User: The target is L-threonylcarbamoyladenylate synthase from an unclassified Candidatus Kentron: MIVSSLPVAGESPKTIDFASKVIREGGFVIIPTDTTYAIAADATNEQAVRAVIGLKGRSASKAMSIIVSGYDEIERYADPNDRTRRIIRSLLPGPVTLLLPVNQDCTSLVCADKTVGIRIPKSEFCTALAKQTGVPLTATSANASGQPDTYILRDAIEQLGALGTQIAFAVDGGELPLHRPSTIIDLCGDESGYDRPRIVREGALSMEELMKKIDEC

The starting nanobody is: EVQLVESGGGLVQPGGSLRLSCAASGRTISDFISGWYRQAPGKGRELVAGISRDGDFTGYADSVKGRFTISRDNAKNTLYLQMNSLRPEDTAVYYCAFYGLPEDTTDGVPKTYWGQGTLVTVSS

A model of the two together, with the target as the first chain:
Amino acid sequence: MIVSSLPVAGESPKTIDFASKVIREGGFVIIPTDTTYAIAADATNEQAVRAVIGLKGRSASKAMSIIVSGYDEIERYADPNDRTRRIIRSLLPGPVTLLLPVNQDCTSLVCADKTVGIRIPKSEFCTALAKQTGVPLTATSANASGQPDTYILRDAIEQLGALGTQIAFAVDGGELPLHRPSTIIDLCGDESGYDRPRIVREGALSMEELMKKIDEC
Amino acid sequence: EVQLVESGGGLVQPGGSLRLSCAASGRTISDFISGWYRQAPGKGRELVAGISRDGDFTGYADSVKGRFTISRDNAKNTLYLQMNSLRPEDTAVYYCAFYGLPEDTTDGVPKTYWGQGTLVTVSS
């Protein structure tokens, strides 16, 4: 794979352009996020999504998290109610994955499990990449099955081993600062009609900070 | 089908230079993201250099930056690696690699095409 390092400060338009080309052609890119290194592919491309799942050794029936460029794209994949929209705007961008009920019009594999994981990482790189690519990106962790998440690109490449030879490009964002995965919150609700957020995983956003933001909605 | 044949390896003194070639047949080199990997005995393959389909983007491993240059000649359908200021730690078998597209397989996983390799030995 080709490796490109992000600068300490400023933009990297050539890196974003190249990553976008690889993704639009159905290829894979290892990218830095605000939490972990991830394998990004075109989430609207069925062959690319199946290939990411196959590369990780996962069942195709599992829901997959996606990175979107902004709030406007969420409703193409998810069906939030009004309170959930306020919670979304309070938590995103941020180190959080929101589990949302799928939009019934969504035919993507990312909607196959009736629940979709939505991310807007607190990362200028992720936002610029998703915007330039014009499609949502897969957000599967760049690690071997059953191994820890990666916060340094070298660890991601080493964990993937021979599987990494199927990845055309990697973006080196340095050591990712949080050293924790995203906090996962289930916002699908239940039959009571009240959205009671359920914490699936406490990660980089603490339970205290999470509850404070949700209570203000 | 793509066939890749590396050449230009050999024995060279530290500080010396070599130019590796990867001749492609069956498909046009400019249709691929391509690059060079190396494998020292008992180690995994590591990236050395890569080049985009249109040639406007190149990347290098930190260990070879400023010493190695990837290039290609589309008329000859050949990928090159110019290696300067060679060190004993550059001793390895060098492979060219071409990254195919998902449509090259039924499961959609991009197929990587590999050459057979060419040995570079840097020794006094």

Where does it sit?

Advisor: The structures and binding effects here all come from computation, not measurement. Numbering runs sequentially along each chain rather than by an antibody scheme.

The nanobody covers the target's N-terminal strand, the helix carrying Phe18, Lys21 and Glu25, the loop after it, and the stretch from Thr165 to Phe169. In the binder's CDR2, Ser52 and Phe57 lie against target Phe18, while Arg53 and Asp54 form salt bridges with target Glu25 and Lys21, respectively. CDR3 reaches target Gly26, Phe28 and Thr165, and framework Tyr37 and Leu47 meet target Met1.

User: Would ordering S52V give me a better binder than I have now?

Advisor: No, it is predicted to be far worse. Binder Ser52 rests against target Phe18, and with valine the nanobody cannot be placed reliably. A branched side chain may not fit so close to that ring.

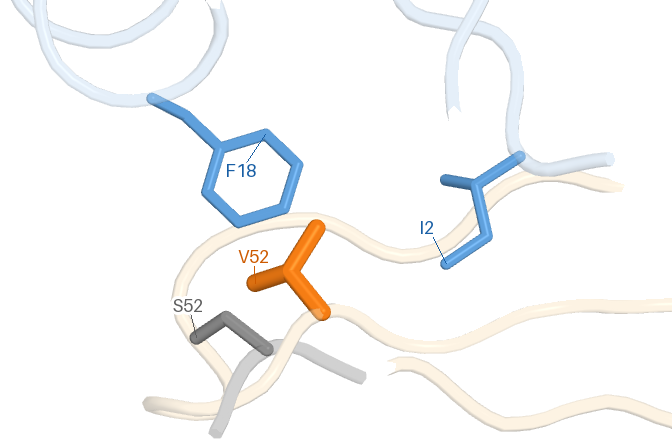
S52V near target Ile2 and Phe18, with the old side chain in gray, the new one in orange and target residues in blue. Throughout, dashed lines are the polar contacts of just the one model drawn; the text goes by what most predictions agree on, which may be fewer bonds.

User: Rank E103R against the best design so far: which binds more strongly?

Advisor: The mutant is predicted to be stronger, so E103R is kept. Glu103 in CDR3 has no stable contact, whereas arginine lies against target Glu25. Replacing a negative charge with a positive one near that acid plausibly helps, although no salt bridge appears. Binder Leu101 also reaches Glu25, binder Tyr99 moves its hydrogen bond from the backbone of target Met1 to that of Gln166, and binder Trp114 leaves target Thr165.

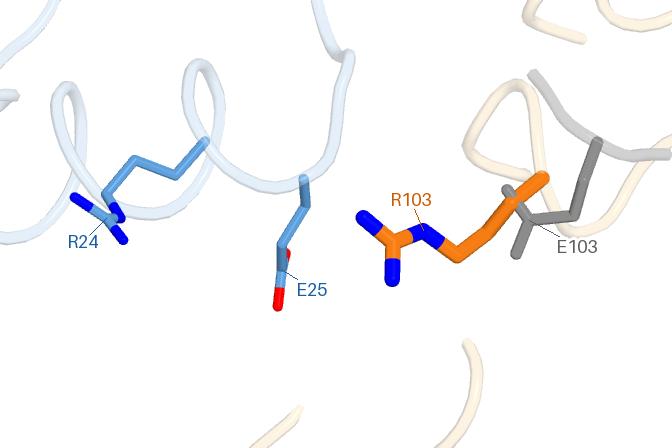
E103R beside target Arg24 and Glu25.

User: Relative to the best design so far, is the mutant with S30R and F57L tighter or looser?

Advisor: Tighter, by prediction, and both edits carry forward. Position 30 in CDR1 has no lasting contact either way. In CDR2, leucine keeps phenylalanine's hydrophobic partners, target Ile2, Phe18 and Phe169, and gives up Ser4, Lys14 and Thr15. Binder Trp114 also returns to target Thr165. Leucine seems sufficient for this nonpolar patch, but neither edit can be credited alone.

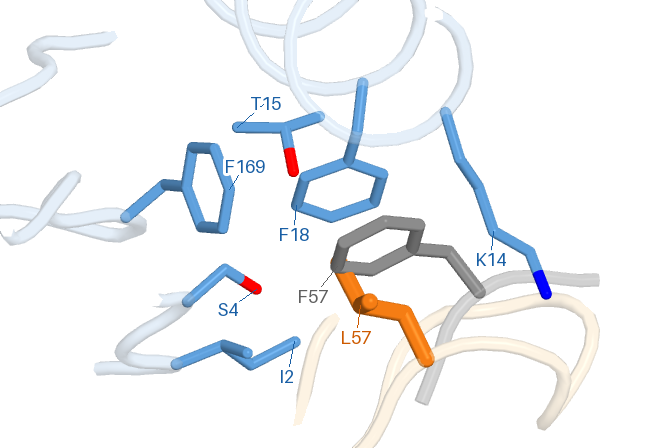
F57L among target Ile2, Ser4, Lys14, Thr15, Phe18 and Phe169.

User: Would T112Y give me a better binder?

Advisor: No, an equivalent one is expected, so Thr112 stays. This CDR3 threonine hydrogen-bonds to the backbone of target Thr165. Tyrosine leans on Thr165 and bonds to the backbone of target Met1 and Ile167 instead, apparently an even trade.

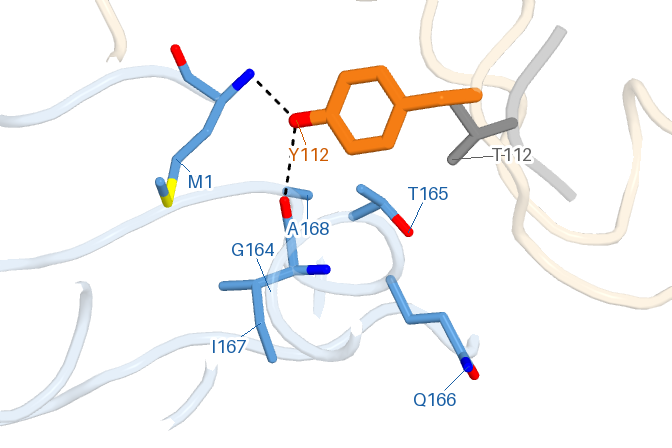
T112Y with target Met1 and the stretch from Gly164 to Ala168.

User: Which binds more strongly, G108L or the best design so far?

Advisor: The best design so far, by a wide predicted margin. Gly108 in CDR3 only grazes target Gln47, yet the leucine mutant has no dependable placement. The loop may need glycine's flexibility, or there may be no room for a large side chain.

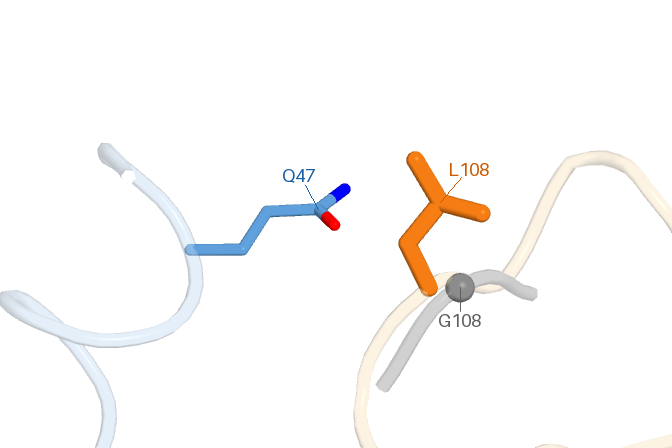
G108L near target Gln47, with the mutant laid onto the earlier design's pose.

User: Is the mutant with P102A and D107N tighter or looser?

Advisor: Looser in the predictions, so neither edit is kept. In CDR3, Pro102 lies against target Glu25 and Gly26. Alanine gains a backbone hydrogen bond with Glu25 but loses Gly26, while binder position 107 loses its faint contact with target Gln47. Proline's rigidity may help shape the loop, though the two effects cannot be separated.

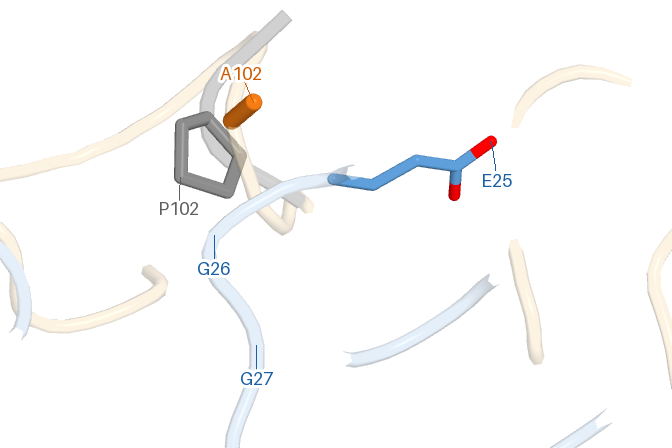
P102A beside target Glu25, Gly26 and Gly27.

User: Would ordering D56H improve on what I have?

Advisor: No, it is modelled as a worse binder. The backbone of Asp56 in CDR2 hydrogen-bonds to target Lys14, whereas histidine merely brushes that residue. Losing the bond, along with a negative charge near the lysine, is a likely cost.

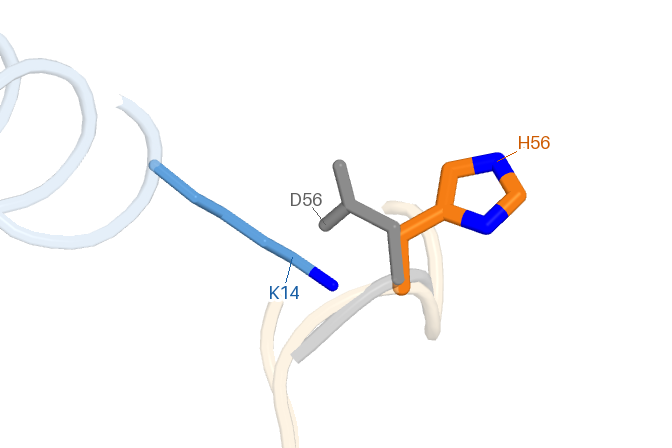
D56H next to target Lys14.

User: Rank R53K against the best design so far: which is stronger?

Advisor: Neither; their computed binding looks equivalent, and Arg53 stays. Both side chains form the salt bridge from CDR2 to target Glu25, suggesting that the positive charge matters more than the group carrying it.

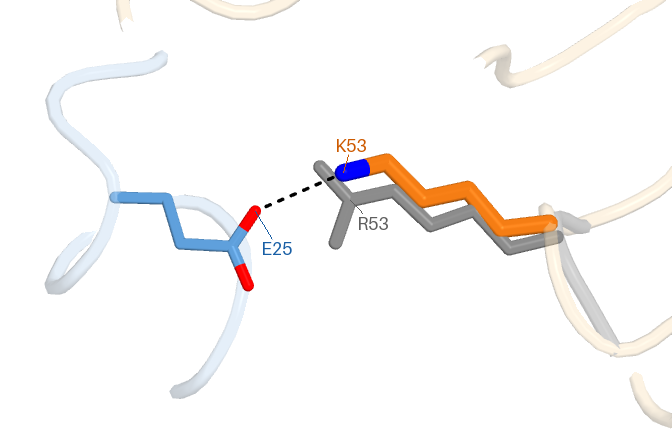
R53K facing target Glu25.

User: Is R53K together with R103Y tighter or looser?

Advisor: Predicted binding is looser, so both arginines remain. Binder Lys53 still pairs with target Glu25. Binder Arg103 has no persistent contact in the current design, and tyrosine only skims target Glu25 and Gln47. Since R53K alone is neutral, R103Y is the likelier cause. The contacts do not explain it, but longer-range attraction to Glu25 could be lost.

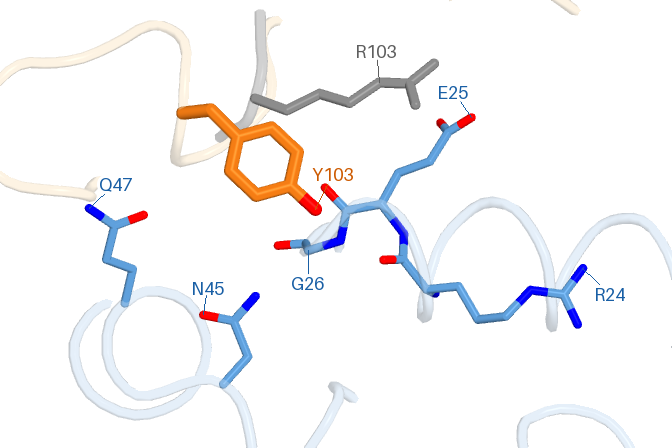
R103Y near target Arg24, Glu25, Gly26, Asn45 and Gln47, with the old binder laid onto the new pose.

User: Would ordering Y99L give me a better binder?

Advisor: Yes, a better one is predicted, and Y99L carries forward. Going into this edit, Tyr99 in CDR3 hydrogen-bonds to the backbone of target Met1 and touches Met1 and Ala168. Leucine lets go of Met1 and settles against target Gln166 and Ala168. Binder Pro110 also gains Gln166, and binder Leu57 gains target Lys14. A compact hydrophobic side chain may let the surfaces fit well enough to outweigh the lost bond.

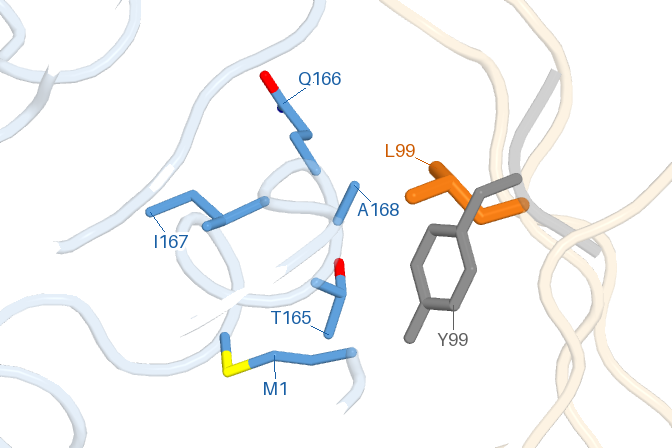
Y99L with target Met1, Thr165, Gln166, Ile167 and Ala168.

User: How does S52L rank against the best design so far?

Advisor: The best design so far is expected to bind far more strongly. With leucine replacing the CDR2 serine against target Phe18, no convincing complex emerges. As with valine, this suggests a tight space, although the serine hydroxyl may matter too.

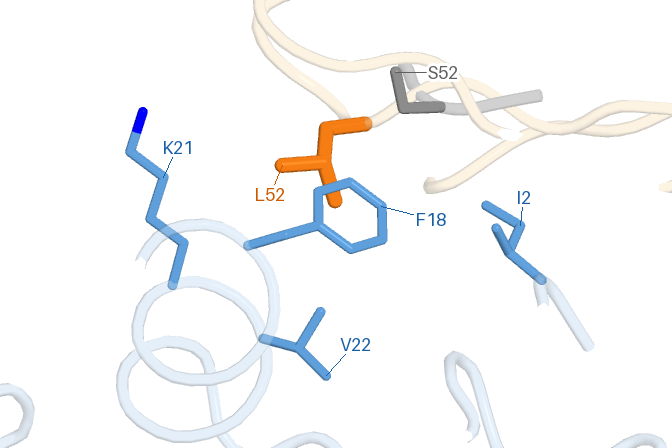
S52L near target Ile2, Phe18, Lys21 and Val22.

User: Is the mutant with I33W and G59S a tighter or a looser binder?

Advisor: Looser, as modelled, so both edits are dropped. In CDR1, tryptophan keeps isoleucine's contacts with target Ile2 and Ala168 and adds Val22. In CDR2, serine presses on target Ile2 and Val3, which glycine scarcely reaches, and bonds to the Val3 backbone. However, binder Leu57, Leu101 and Pro110 lose target Lys14, Glu25 and Gln166, respectively. Added bulk may disturb the wider fit, but which edit is responsible is unclear.

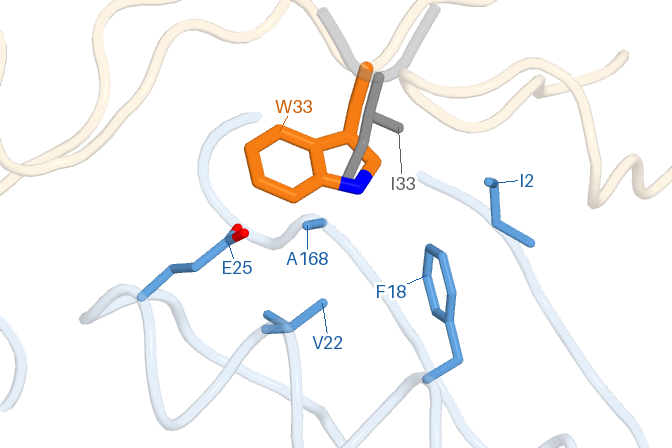
I33W among target Ile2, Phe18, Val22, Glu25 and Ala168.

User: Would G59L be a better binder to order?

Advisor: No, the prediction is far worse. Binder Gly59 sits lightly by target Ile2 and Val3, whereas leucine meets target Lys14, Thr15 and Phe18 as the nanobody shifts. Binder Ile33 loses target Ile2 and Ala168, and binder Leu47 loses target Met1. Leucine probably cannot fit beside the strand and pushes the binder toward the helix.

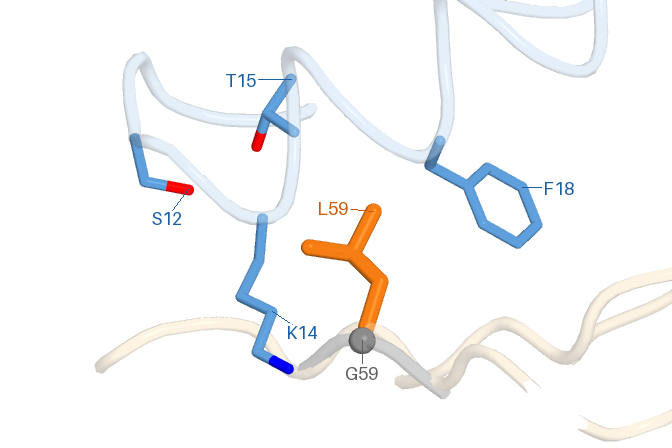
G59L near target Ser12, Lys14, Thr15 and Phe18, with the old binder laid onto the new pose.

User: Rank P102L against the best design so far: which binds more strongly?

Advisor: The best design so far has the stronger predicted binding. Leucine keeps proline's contact with target Gly26 and adds Gln47 and Ala48, but binder Thr106 loses its backbone hydrogen bond to Gln47. Binder Leu57 and Pro110 also part from target Lys14 and Gln166. Like the alanine mutant, this fits the idea that proline holds CDR3 in a useful shape.

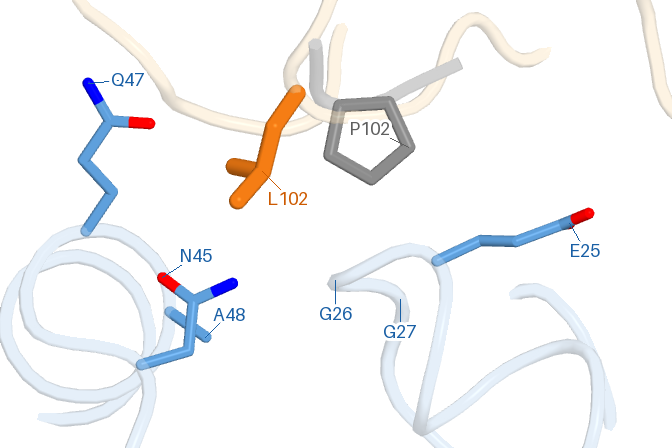
P102L with target Glu25, Gly26, Gly27, Asn45, Gln47 and Ala48.

User: Do G50L and P102G together make binding tighter or looser?

Advisor: Far looser, by prediction. Gly50 in CDR2 lies just within reach of target Met1 and Ile2, and binder Pro102 rests on target Gly26, but the mutant finds no trustworthy binding position. Leucine could crowd the target's N-terminus, glycine could slacken CDR3, or both.

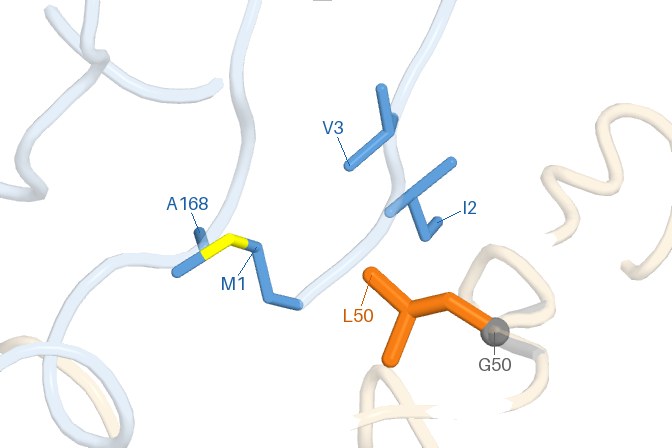
G50L near target Met1, Ile2, Val3 and Ala168, with the mutant laid onto the earlier design's pose.

User: Would ordering I33N give me a better binder than I have now?

Advisor: No, computed binding is about the same, so Ile33 stays. This CDR1 isoleucine sits against target Ile2 and Ala168, while asparagine only grazes them and Phe18. Binder Arg53 also ends up near the like charge of target Lys21. Binder Leu57, Leu101 and Pro110 lose the same contacts as with I33W and G59S, so those losses alone do not explain either outcome.

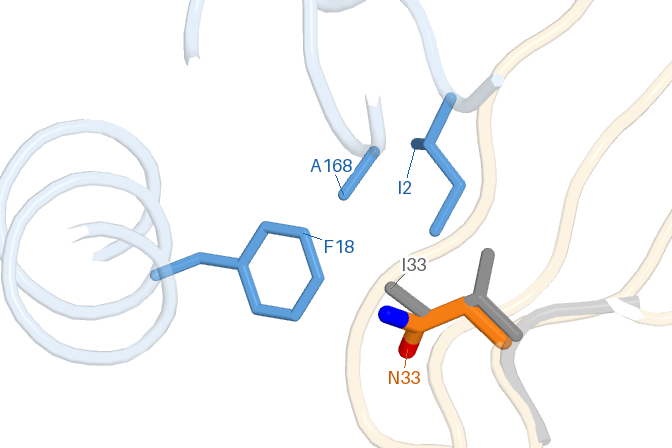
I33N beside target Ile2, Phe18 and Ala168.

User: Which is stronger, D107S or the best design so far?

Advisor: Neither; they are predicted to be equivalent, and Asp107 stays. Either CDR3 side chain makes only glancing contact with target Gln47 and Ala51, as might be expected at a tolerant edge. Binder Asp56 and Leu57 lose their hold on target Lys14 without evident cost.

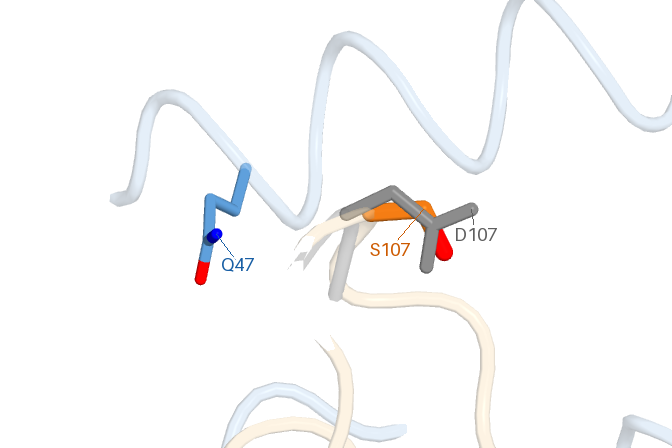
D107S next to target Gln47.

User: Which design is best overall?

Advisor: The one carrying S30R, F57L, Y99L and E103R, which has a confidently modelled interface and is predicted to bind far better than the start: EVQLVESGGGLVQPGGSLRLSCAASGRTIRDFISGWYRQAPGKGRELVAGISRDGDLTGYADSVKGRFTISRDNAKNTLYLQMNSLRPEDTAVYYCAFLGLPRDTTDGVPKTYWGQGTLVTVSS

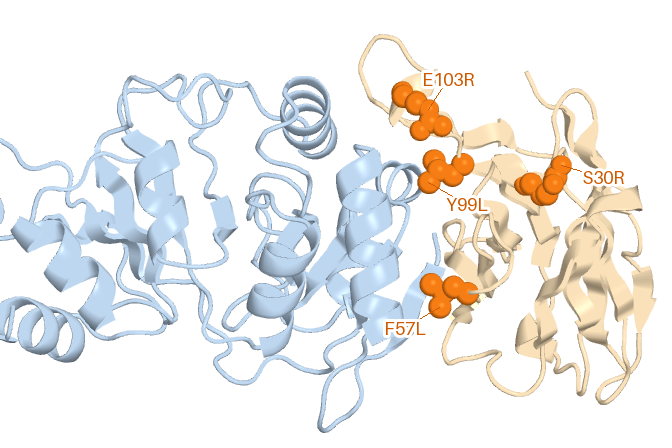
The whole final complex, with the target in pale blue, the binder in pale orange and side chains that differ from the start as orange spheres.

User: What does this target want from a binder?

Advisor: The predictions favor medium-sized hydrophobic side chains on the binder: Leu99 against target Gln166 and Ala168, and Leu57, which arrives together with Arg30, on target Ile2, Phe18 and Phe169. Along the helix they favor complementary charge, with arginine or lysine at binder position 53 and arginine at 103 near target Glu25, and binder Asp56 near target Lys14. Binder Asp54 pairs with target Lys21, while binder Tyr37, Leu47, Pro110 and Trp114 cover target Met1, Phe28 and Thr165, though no edit tests these positions.

Binder positions 33, 107 and 112 tolerate asparagine, serine and tyrosine, respectively, without predicted gain. The predictions favor keeping Pro102 and avoiding bulk at binder Ser52, Gly59, Gly108 and possibly Gly50, where small residues appear to let the rest of the interface fit.